# Mutations in a minibinder against a bacterial DUF2132 domain-containing protein

The target was a bacterial DUF2132 domain-containing protein.

Target sequence: MTADSPDLPGSPGRPSSPPEANHAPAPSAPPQPRNPLHGITLEAIVVALQQEYGWKGLAERVPVRCFQSEPSVSSSLKFLRKTPWAREKVESLYLFMLRDRRRGHPPGKGR

Starting binder sequence: SDDDELDDLEFQINMKYDIINTIYNEYFAGGGPDPDDAITREEALELIQQAQRILRRLIREYRRRRAERQ

Predicted structure:
Amino acid sequence: MTADSPDLPGSPGRPSSPPEANHAPAPSAPPQPRNPLHGITLEAIVVALQQEYGWKGLAERVPVRCFQSEPSVSSSLKFLRKTPWAREKVESLYLFMLRDRRRGHPPGKGR
Amino acid sequence: SDDDELDDLEFQINMKYDIINTIYNEYFAGGGPDPDDAITREEALELIQQAQRILRRLIREYRRRRAERQ
Repeated sequence: MTADSPDLPGSPGRPSSPPEANHAPAPSAPPQPRNPLHGITLEAIVVALQQEYGWKGLAERVPVRCFQSEPSVSSSLKFLRKTPWAREKVESLYLFMLRDRRRGHPPGKGR
Repeated sequence: SDDDELDDLEFQINMKYDIINTIYNEYFAGGGPDPDDAITREEALELIQQAQRILRRLIREYRRRRAERQ
């Protein structure tokens, strides 16, 4: 079994330059569901993630500066609002956390 | 519970690959960063290198836990 990543689509668009005009859905993870975060503020997301993982655990999962050096909710919001790719990763982590809780695993405040 | 730990490690591993690819595309493959970006190209390189170090550690931990599972 030598295939290290058989999940790759196997047809990578490797033209000489990245084609932007006809972007095939090369990433198989299309982020286009009806936004399950509708009505949830970015602040609430960051607070919930910090409570679940702590700043250190959050920085390990999404290694960006705002979680690594003197982290705070306020500084995190400033960075994430200016950095859409990072915000997307934070939102993905939040959805993962919610899915894990729905399996009946209470947050780390268990008894 | 042990399955939850492996799921978390797998998610983190996939997240690191995704972060590395995203930063590379945003700051190096396209045409370079916008002047108004919150991070510079030098900072983006540091983030990639940090994510790569974390990724190697996560892969080792994942393999170790999977082997212990029997």

All structures were computed, so every effect on binding is a prediction and not a measurement.

## The middle of helix 1 and its neighbouring contacts

Design 1 carried M15K/E43D. In the starting binder, M15 on helix 1 lay against target K89, and E43 on helix 2 formed a salt bridge with target R65. Predicted binding was greatly reduced, and the binder could not be placed reliably. A lysine at position 15 would probably be repelled by target K89, while the shorter aspartate may not reach R65. Either mutation could have been responsible.

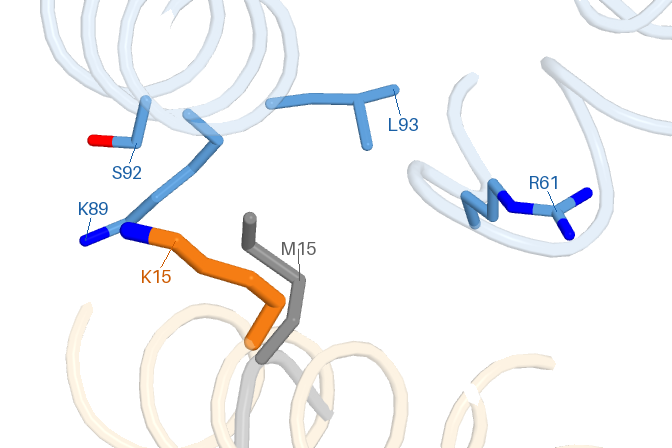
M15K overlaid on the earlier pose, with the old side chain gray, the new one orange, and target R61, K89, S92 and L93 blue. Here and below, any dashes link polar atoms that lie close in one sampled model; only those that persist from model to model count as bonds in the text.

Design 2 introduced F11V/K16R. Binder F11 rested on target L93 and F96, while binder K16 hydrogen-bonded to the backbone of target E60 and R61 and lay along R61 and P63. The pair was predicted to be strongly deleterious, and no dependable complex emerged. Valine likely covers too little of the hydrophobic patch, and arginine, although still positive, may fit the backbone site less well than lysine.

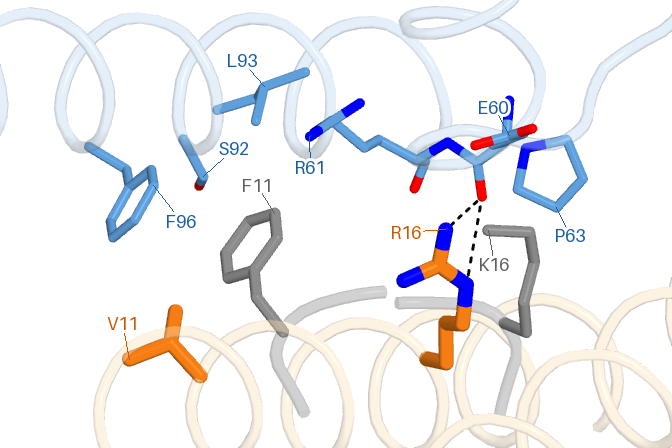
F11V and K16R with target E60, R61, P63, L93 and F96.

In design 3, F11L/I39M changed the same phenylalanine together with binder I39, a loop residue in contact with target F79. Predicted affinity was much lower, with no well-defined binding mode. Both replacements are hydrophobic, which suggests that side-chain shape matters at one or both sites.

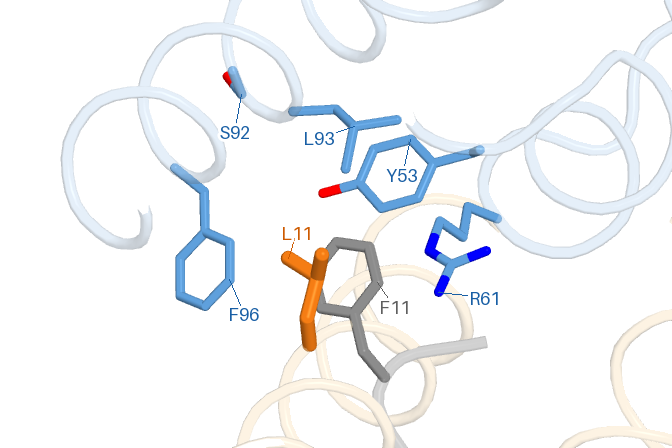
F11L with target Y53, R61, S92, L93 and F96.

Design 4, K16T/T22R, replaced the binder lysine that bonded to the target backbone and a threonine lying against target W85. The modelled interface deteriorated sharply. Binder R22 still contacted W85, but T16 only grazed target E60 and P63. Elsewhere, binder Y27 lost its hydrogen bond to target W85, and binder D8 gained contact with target F96. Threonine is probably too short to reach the backbone, although the bulky arginine may also have contributed.

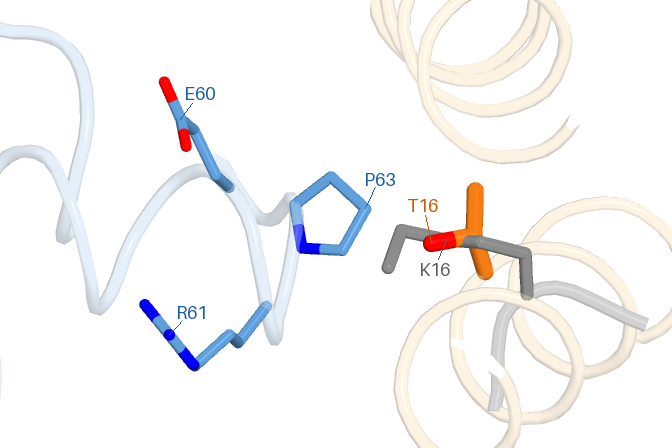
K16T beside target E60, R61 and P63.

Design 5 combined I23E/E43D, altering the binder's I23 contact with target W85 and its E43 salt bridge to target R65. Predicted binding was severely reduced, and the binder's position became uncertain. Burying a carboxylate against a tryptophan ring is generally costly, but that effect could not be separated from shortening the acid at position 43.

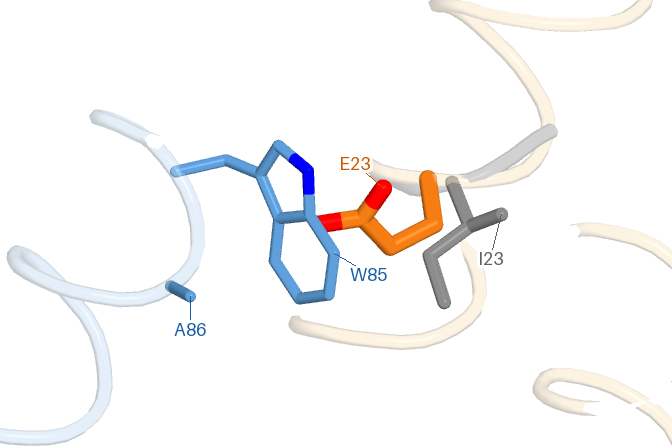
I23E overlaid on the earlier pose, with target W85 and A86.

Design 6 made F11A/I54R, at the binder phenylalanine on target L93 and F96 and at a helix 2 isoleucine on target P63. These mutations were predicted to be highly deleterious, and gave no trustworthy arrangement of the two chains. Removing the ring and exchanging isoleucine for a long, charged side chain plausibly weakened nonpolar contacts on both helices.

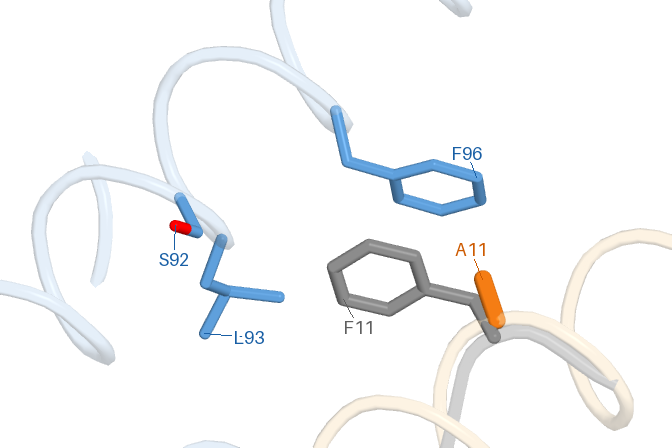
F11A overlaid on the earlier pose, with target S92, L93 and F96.

In design 7, I19M/I54T replaced binder I19, which sat against target V62 and K89, and again the isoleucine on target P63. Predicted affinity was far lower, and the new contacts could not be assigned. Flexible methionine may fill the site less snugly than branched isoleucine, and threonine offers the proline less nonpolar surface.

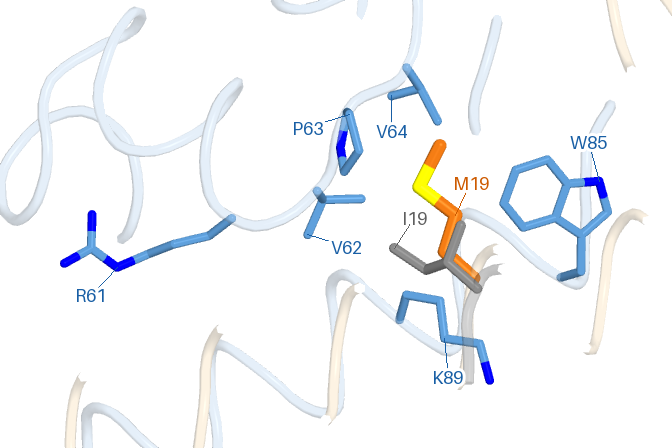
I19M overlaid on the earlier pose, with target V62, P63, W85 and K89.

Design 8, M15Y/I19D, changed binder M15 and I19, which both touched target K89, with I19 also meeting V62. Predicted binding was greatly reduced, and no reliable pose was found. Although aspartate could in principle pair with the target lysine, this site appears to favor nonpolar contact. The larger tyrosine may also have been hard to accommodate. The starting binder remained the running best.

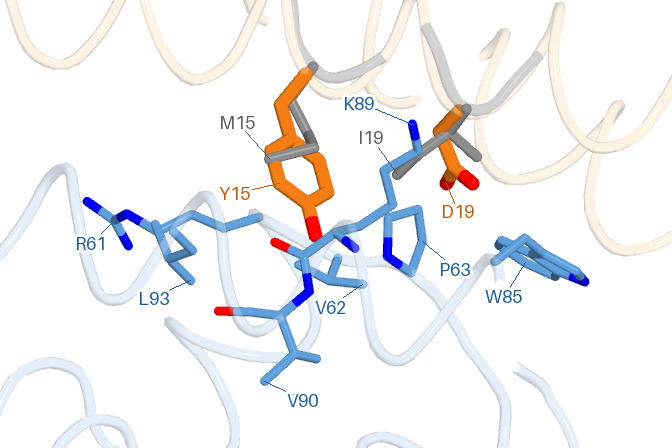
M15Y and I19D overlaid on the earlier pose, with target V62, W85, K89 and L93.

## Helix 2 and the flanking turns of helix 1

Design 9 carried E10R/L47V. Binder E10 on helix 1 had no persistent target contact, and L47 on helix 2 only brushed target P63, V64 and W85. The pair was predicted to be strongly beneficial and became the running best, so both mutations were carried forward.

Binder R10 likewise made no lasting contact, and V47 lightly touched target P63 and W85. However, the binder shifted: its M15 reached target L93, its Y17 met target P12, and its E46 formed a salt bridge with target R65. The smaller valine may have let the helices settle differently, or the charge reversal may have acted indirectly. Neither mutation was tested alone.

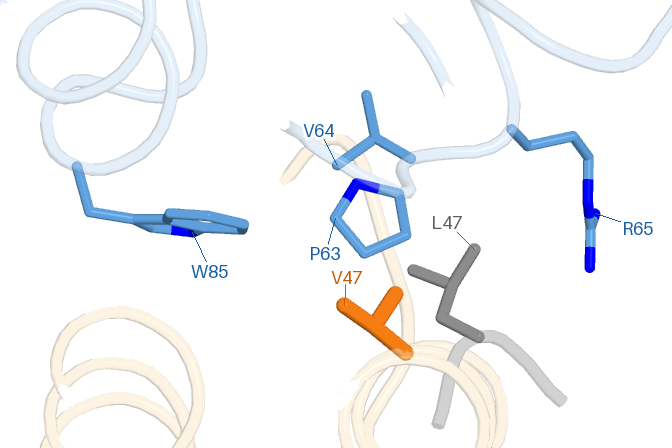
L47V with target P63, V64, R65 and W85.

Design 10 added D4G/F11L to the new running best. Binder D4 touched and hydrogen-bonded to target H105, close to the like charge of target D100, and binder F11 still covered target L93 and F96. Predicted affinity was much lower, with no credible placement of the binder. Any relief of charge repulsion was apparently outweighed. Glycine forfeits the side-chain hydrogen bond and tends to loosen helices, while leucine lacks the flat face of phenylalanine.

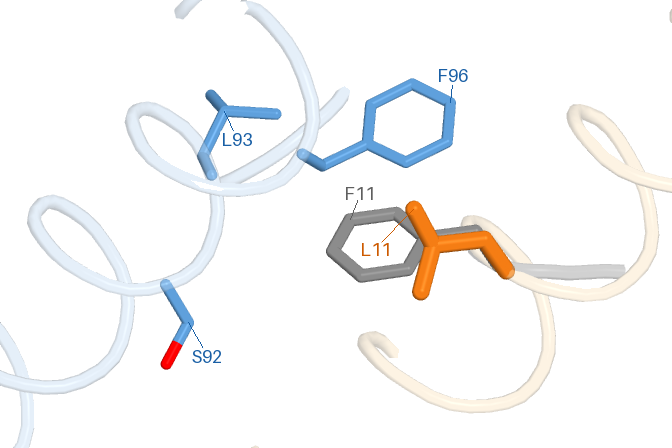
F11L beside target S92, L93 and F96.

Design 11 introduced I23M/Q50F. Binder I23 lay on target W85, and binder Q50 contacted target P63 while hydrogen-bonding to Q68. The modelled interface deteriorated markedly. In a shifted pose, M23 still met W85, and F50 lay against P63 and Q68 without the hydrogen bond. Target P63 gained contact with binder I19 but lost binder I54. Loss of the polar link may have displaced helix 2, though methionine's flexibility could also have mattered.

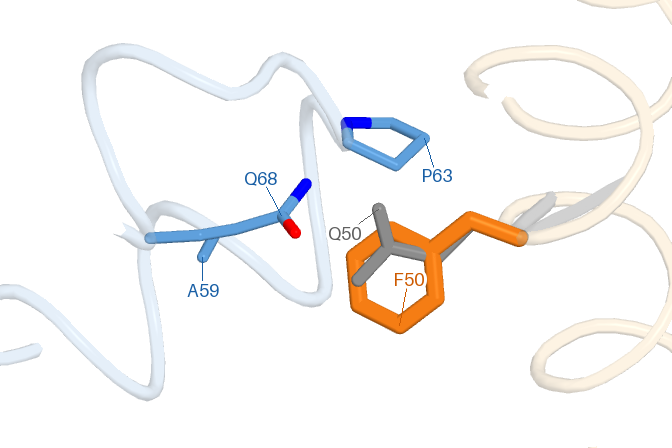
Q50F with target A59, P63 and Q68, the old binder overlaid on the new pose.

Design 12, D8N/I23L, altered the binder aspartate that formed a salt bridge with target R61 and the isoleucine on target W85. Predicted binding was improved, and this became the running best, with both mutations retained alongside E10R/L47V.

Binder N8 only skimmed target R61 and F96, while L23 kept the W85 contact. The pose shifted, and binder D18 gained a salt bridge to target K89, which may have compensated for the one lost. Leucine may also suit the tryptophan better than charged glutamate or flexible methionine, but its contribution was not isolated.

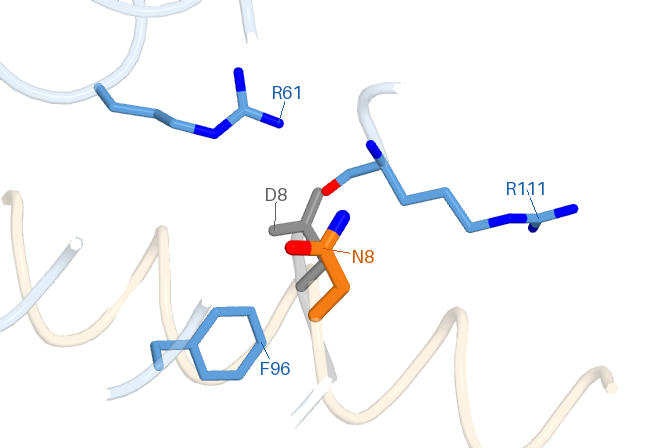
D8N with target R61, F96 and R111.

## The rim of the interface and the connecting loop

Design 13 made E26I/P35E. Binder E26 had marginal contact with target W85, and P35 in the binder loop had no consistent partner. The combination was predicted to be strongly deleterious, leaving the binding mode unresolved. The contacts do not explain this result, although losing proline might have loosened the loop.

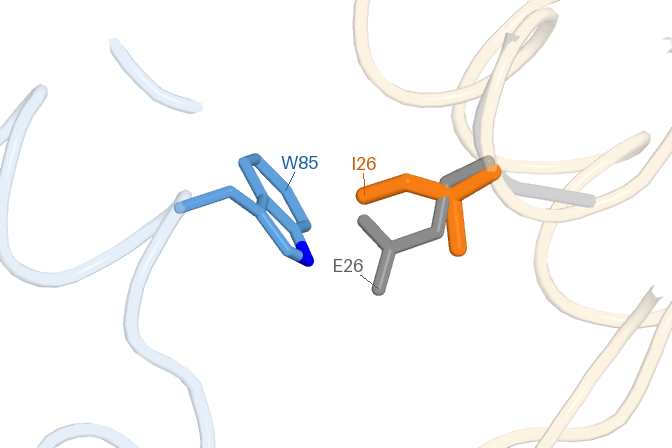
E26I overlaid on the earlier pose, with target W85.

In design 14, D7E/T22R changed binder D7, now in a salt bridge with target R99, and the threonine against target W85. Predicted affinity was far lower, and the complex could not be modelled with confidence. Glutamate keeps the charge, but its extra length may spoil the pairing. T22R had also appeared in design 4, suggesting that arginine is poorly tolerated here, although both designs contained another mutation.

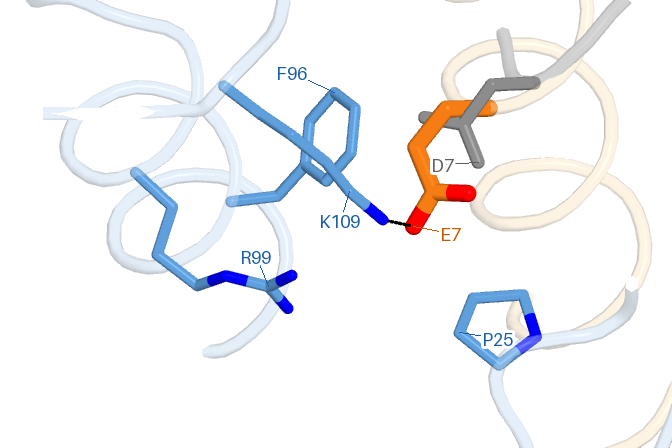
D7E with target P25, F96, R99 and K109.

Design 15 carried Y17W/R56N. Binder Y17 now made only glancing contact with target P12, and binder R56 had no regular target contact. Predicted binding was greatly reduced. The binder moved, and neither W17 nor N56 engaged the target steadily. So small a change in contacts does not account for so large an effect.

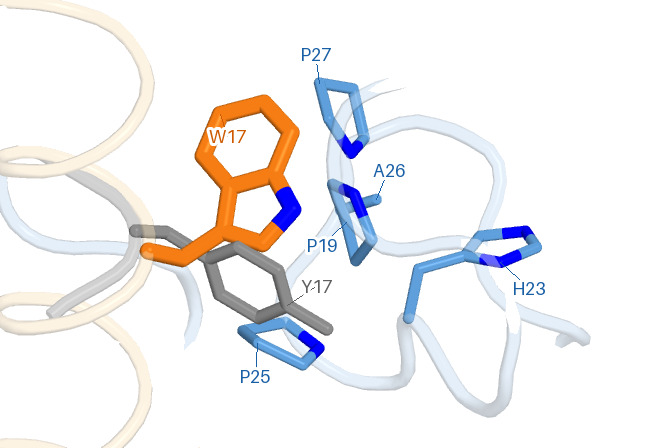
Y17W with target P19, H23, P25 and P27, the old binder overlaid on the new pose.

Design 16, Y24Q/A38L, replaced a binder tyrosine that grazed target L8 and a loop alanine nestled against target K82. The modelled interface deteriorated severely. Binder Q24 had no stable partner, and L38 only brushed target K82 and T83. As the pose shifted, binder D7 and D18 lost their salt bridges to target R99 and K89, and binder T22 left target W85. Leucine may have been too large for the alanine's site and levered the binder out of position.

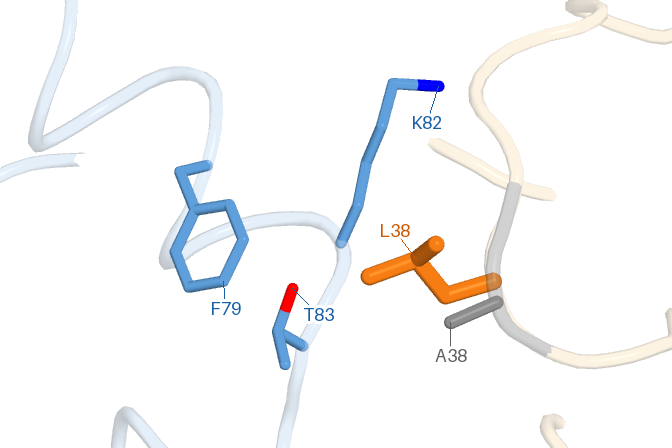
A38L with target F79, K82 and T83, the old binder overlaid on the new pose.

Design 17 combined E26M/R57Y, at the binder glutamate bordering target W85 and a helix 2 arginine that formed a salt bridge with target E60. The mutations were predicted to be highly deleterious, and no convincing pose resulted. Tyrosine cannot supply the positive charge for that bridge. As in design 13, placing a hydrophobic residue at position 26 may also have carried a cost.

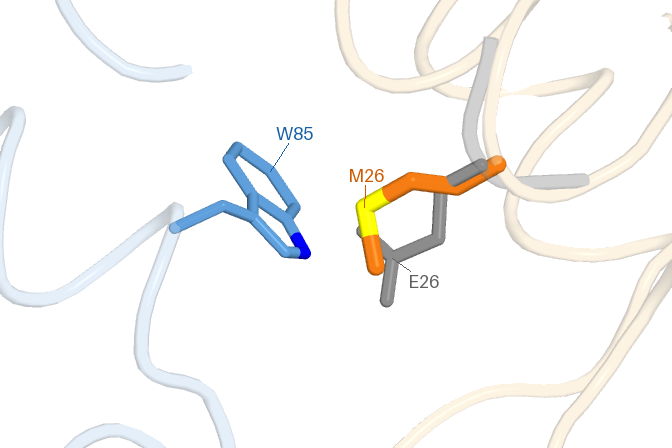
E26M overlaid on the earlier pose, with target W85.

Design 18 introduced N21E/Y24N, at binder residues that lightly touched target R14 and L8, respectively. Predicted binding was essentially unchanged, and the running best was kept. Neither new residue held a target contact, and in the shifted pose binder M15 no longer lay against target K89. The light contacts thus appeared dispensable. Tolerance of asparagine at position 24 also points toward A38L as the likelier cause in design 16, without proving it.

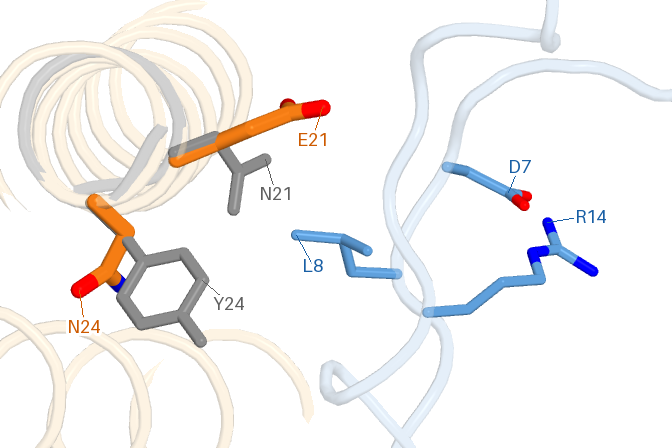
N21E and Y24N with target D7, L8 and R14.

## The interface as a whole

The best design overall was design 12, carrying D8N/E10R/I23L/L47V. Its predicted affinity was much higher than that of the starting binder, and its interface was modelled with confidence.

Final binder sequence: SDDDELDNLRFQINMKYDIINTLYNEYFAGGGPDPDDAITREEALEVIQQAQRILRRLIREYRRRRAERQ

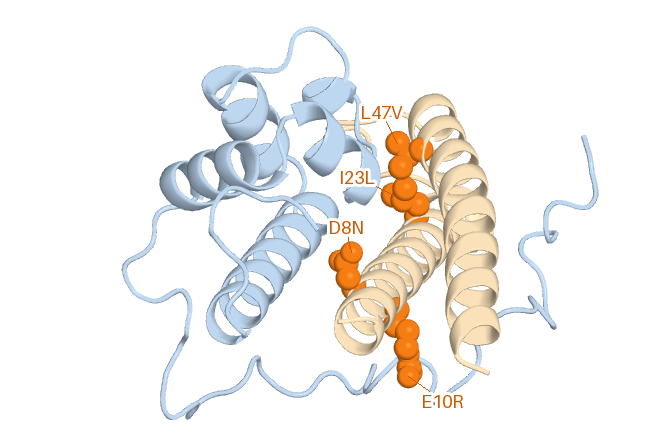
The final complex, with the target pale blue, the binder pale orange and side chains that differ from the start as orange spheres.

Because mutations came in pairs, preferences at single positions remain inferences. The predictions favor a largely nonpolar stripe along binder helix 1: aromatic F11 on target L93 and F96, M15 on target K89 and L93, branched I19 on target W85 and K89, and compact T22 and aliphatic L23 on target W85. Binder V47 and I54 add aliphatic contacts around target P63. In the binder loop, small A38 suits target K82, and hydrophobic I39 meets target F79.

Around this core, the predictions favor polar side chains of matching charge and reach. Binder D7, D18 and R57 pair with target R99, K89 and E60, respectively. Binder K16 hydrogen-bonds to the backbone of target E60 and R61, while binder D4 and Q50 bond to target H105 and Q68. An acid at binder position 8 appears unnecessary, and positions 21 and 24 seem to allow some variation.

The predictions argue against shrinking binder F11, replacing K16, putting charges at positions 15, 19, 22, 23 or 54, enlarging A38, or exchanging the polar groups at positions 26, 50 and 57 for hydrophobic or aromatic ones.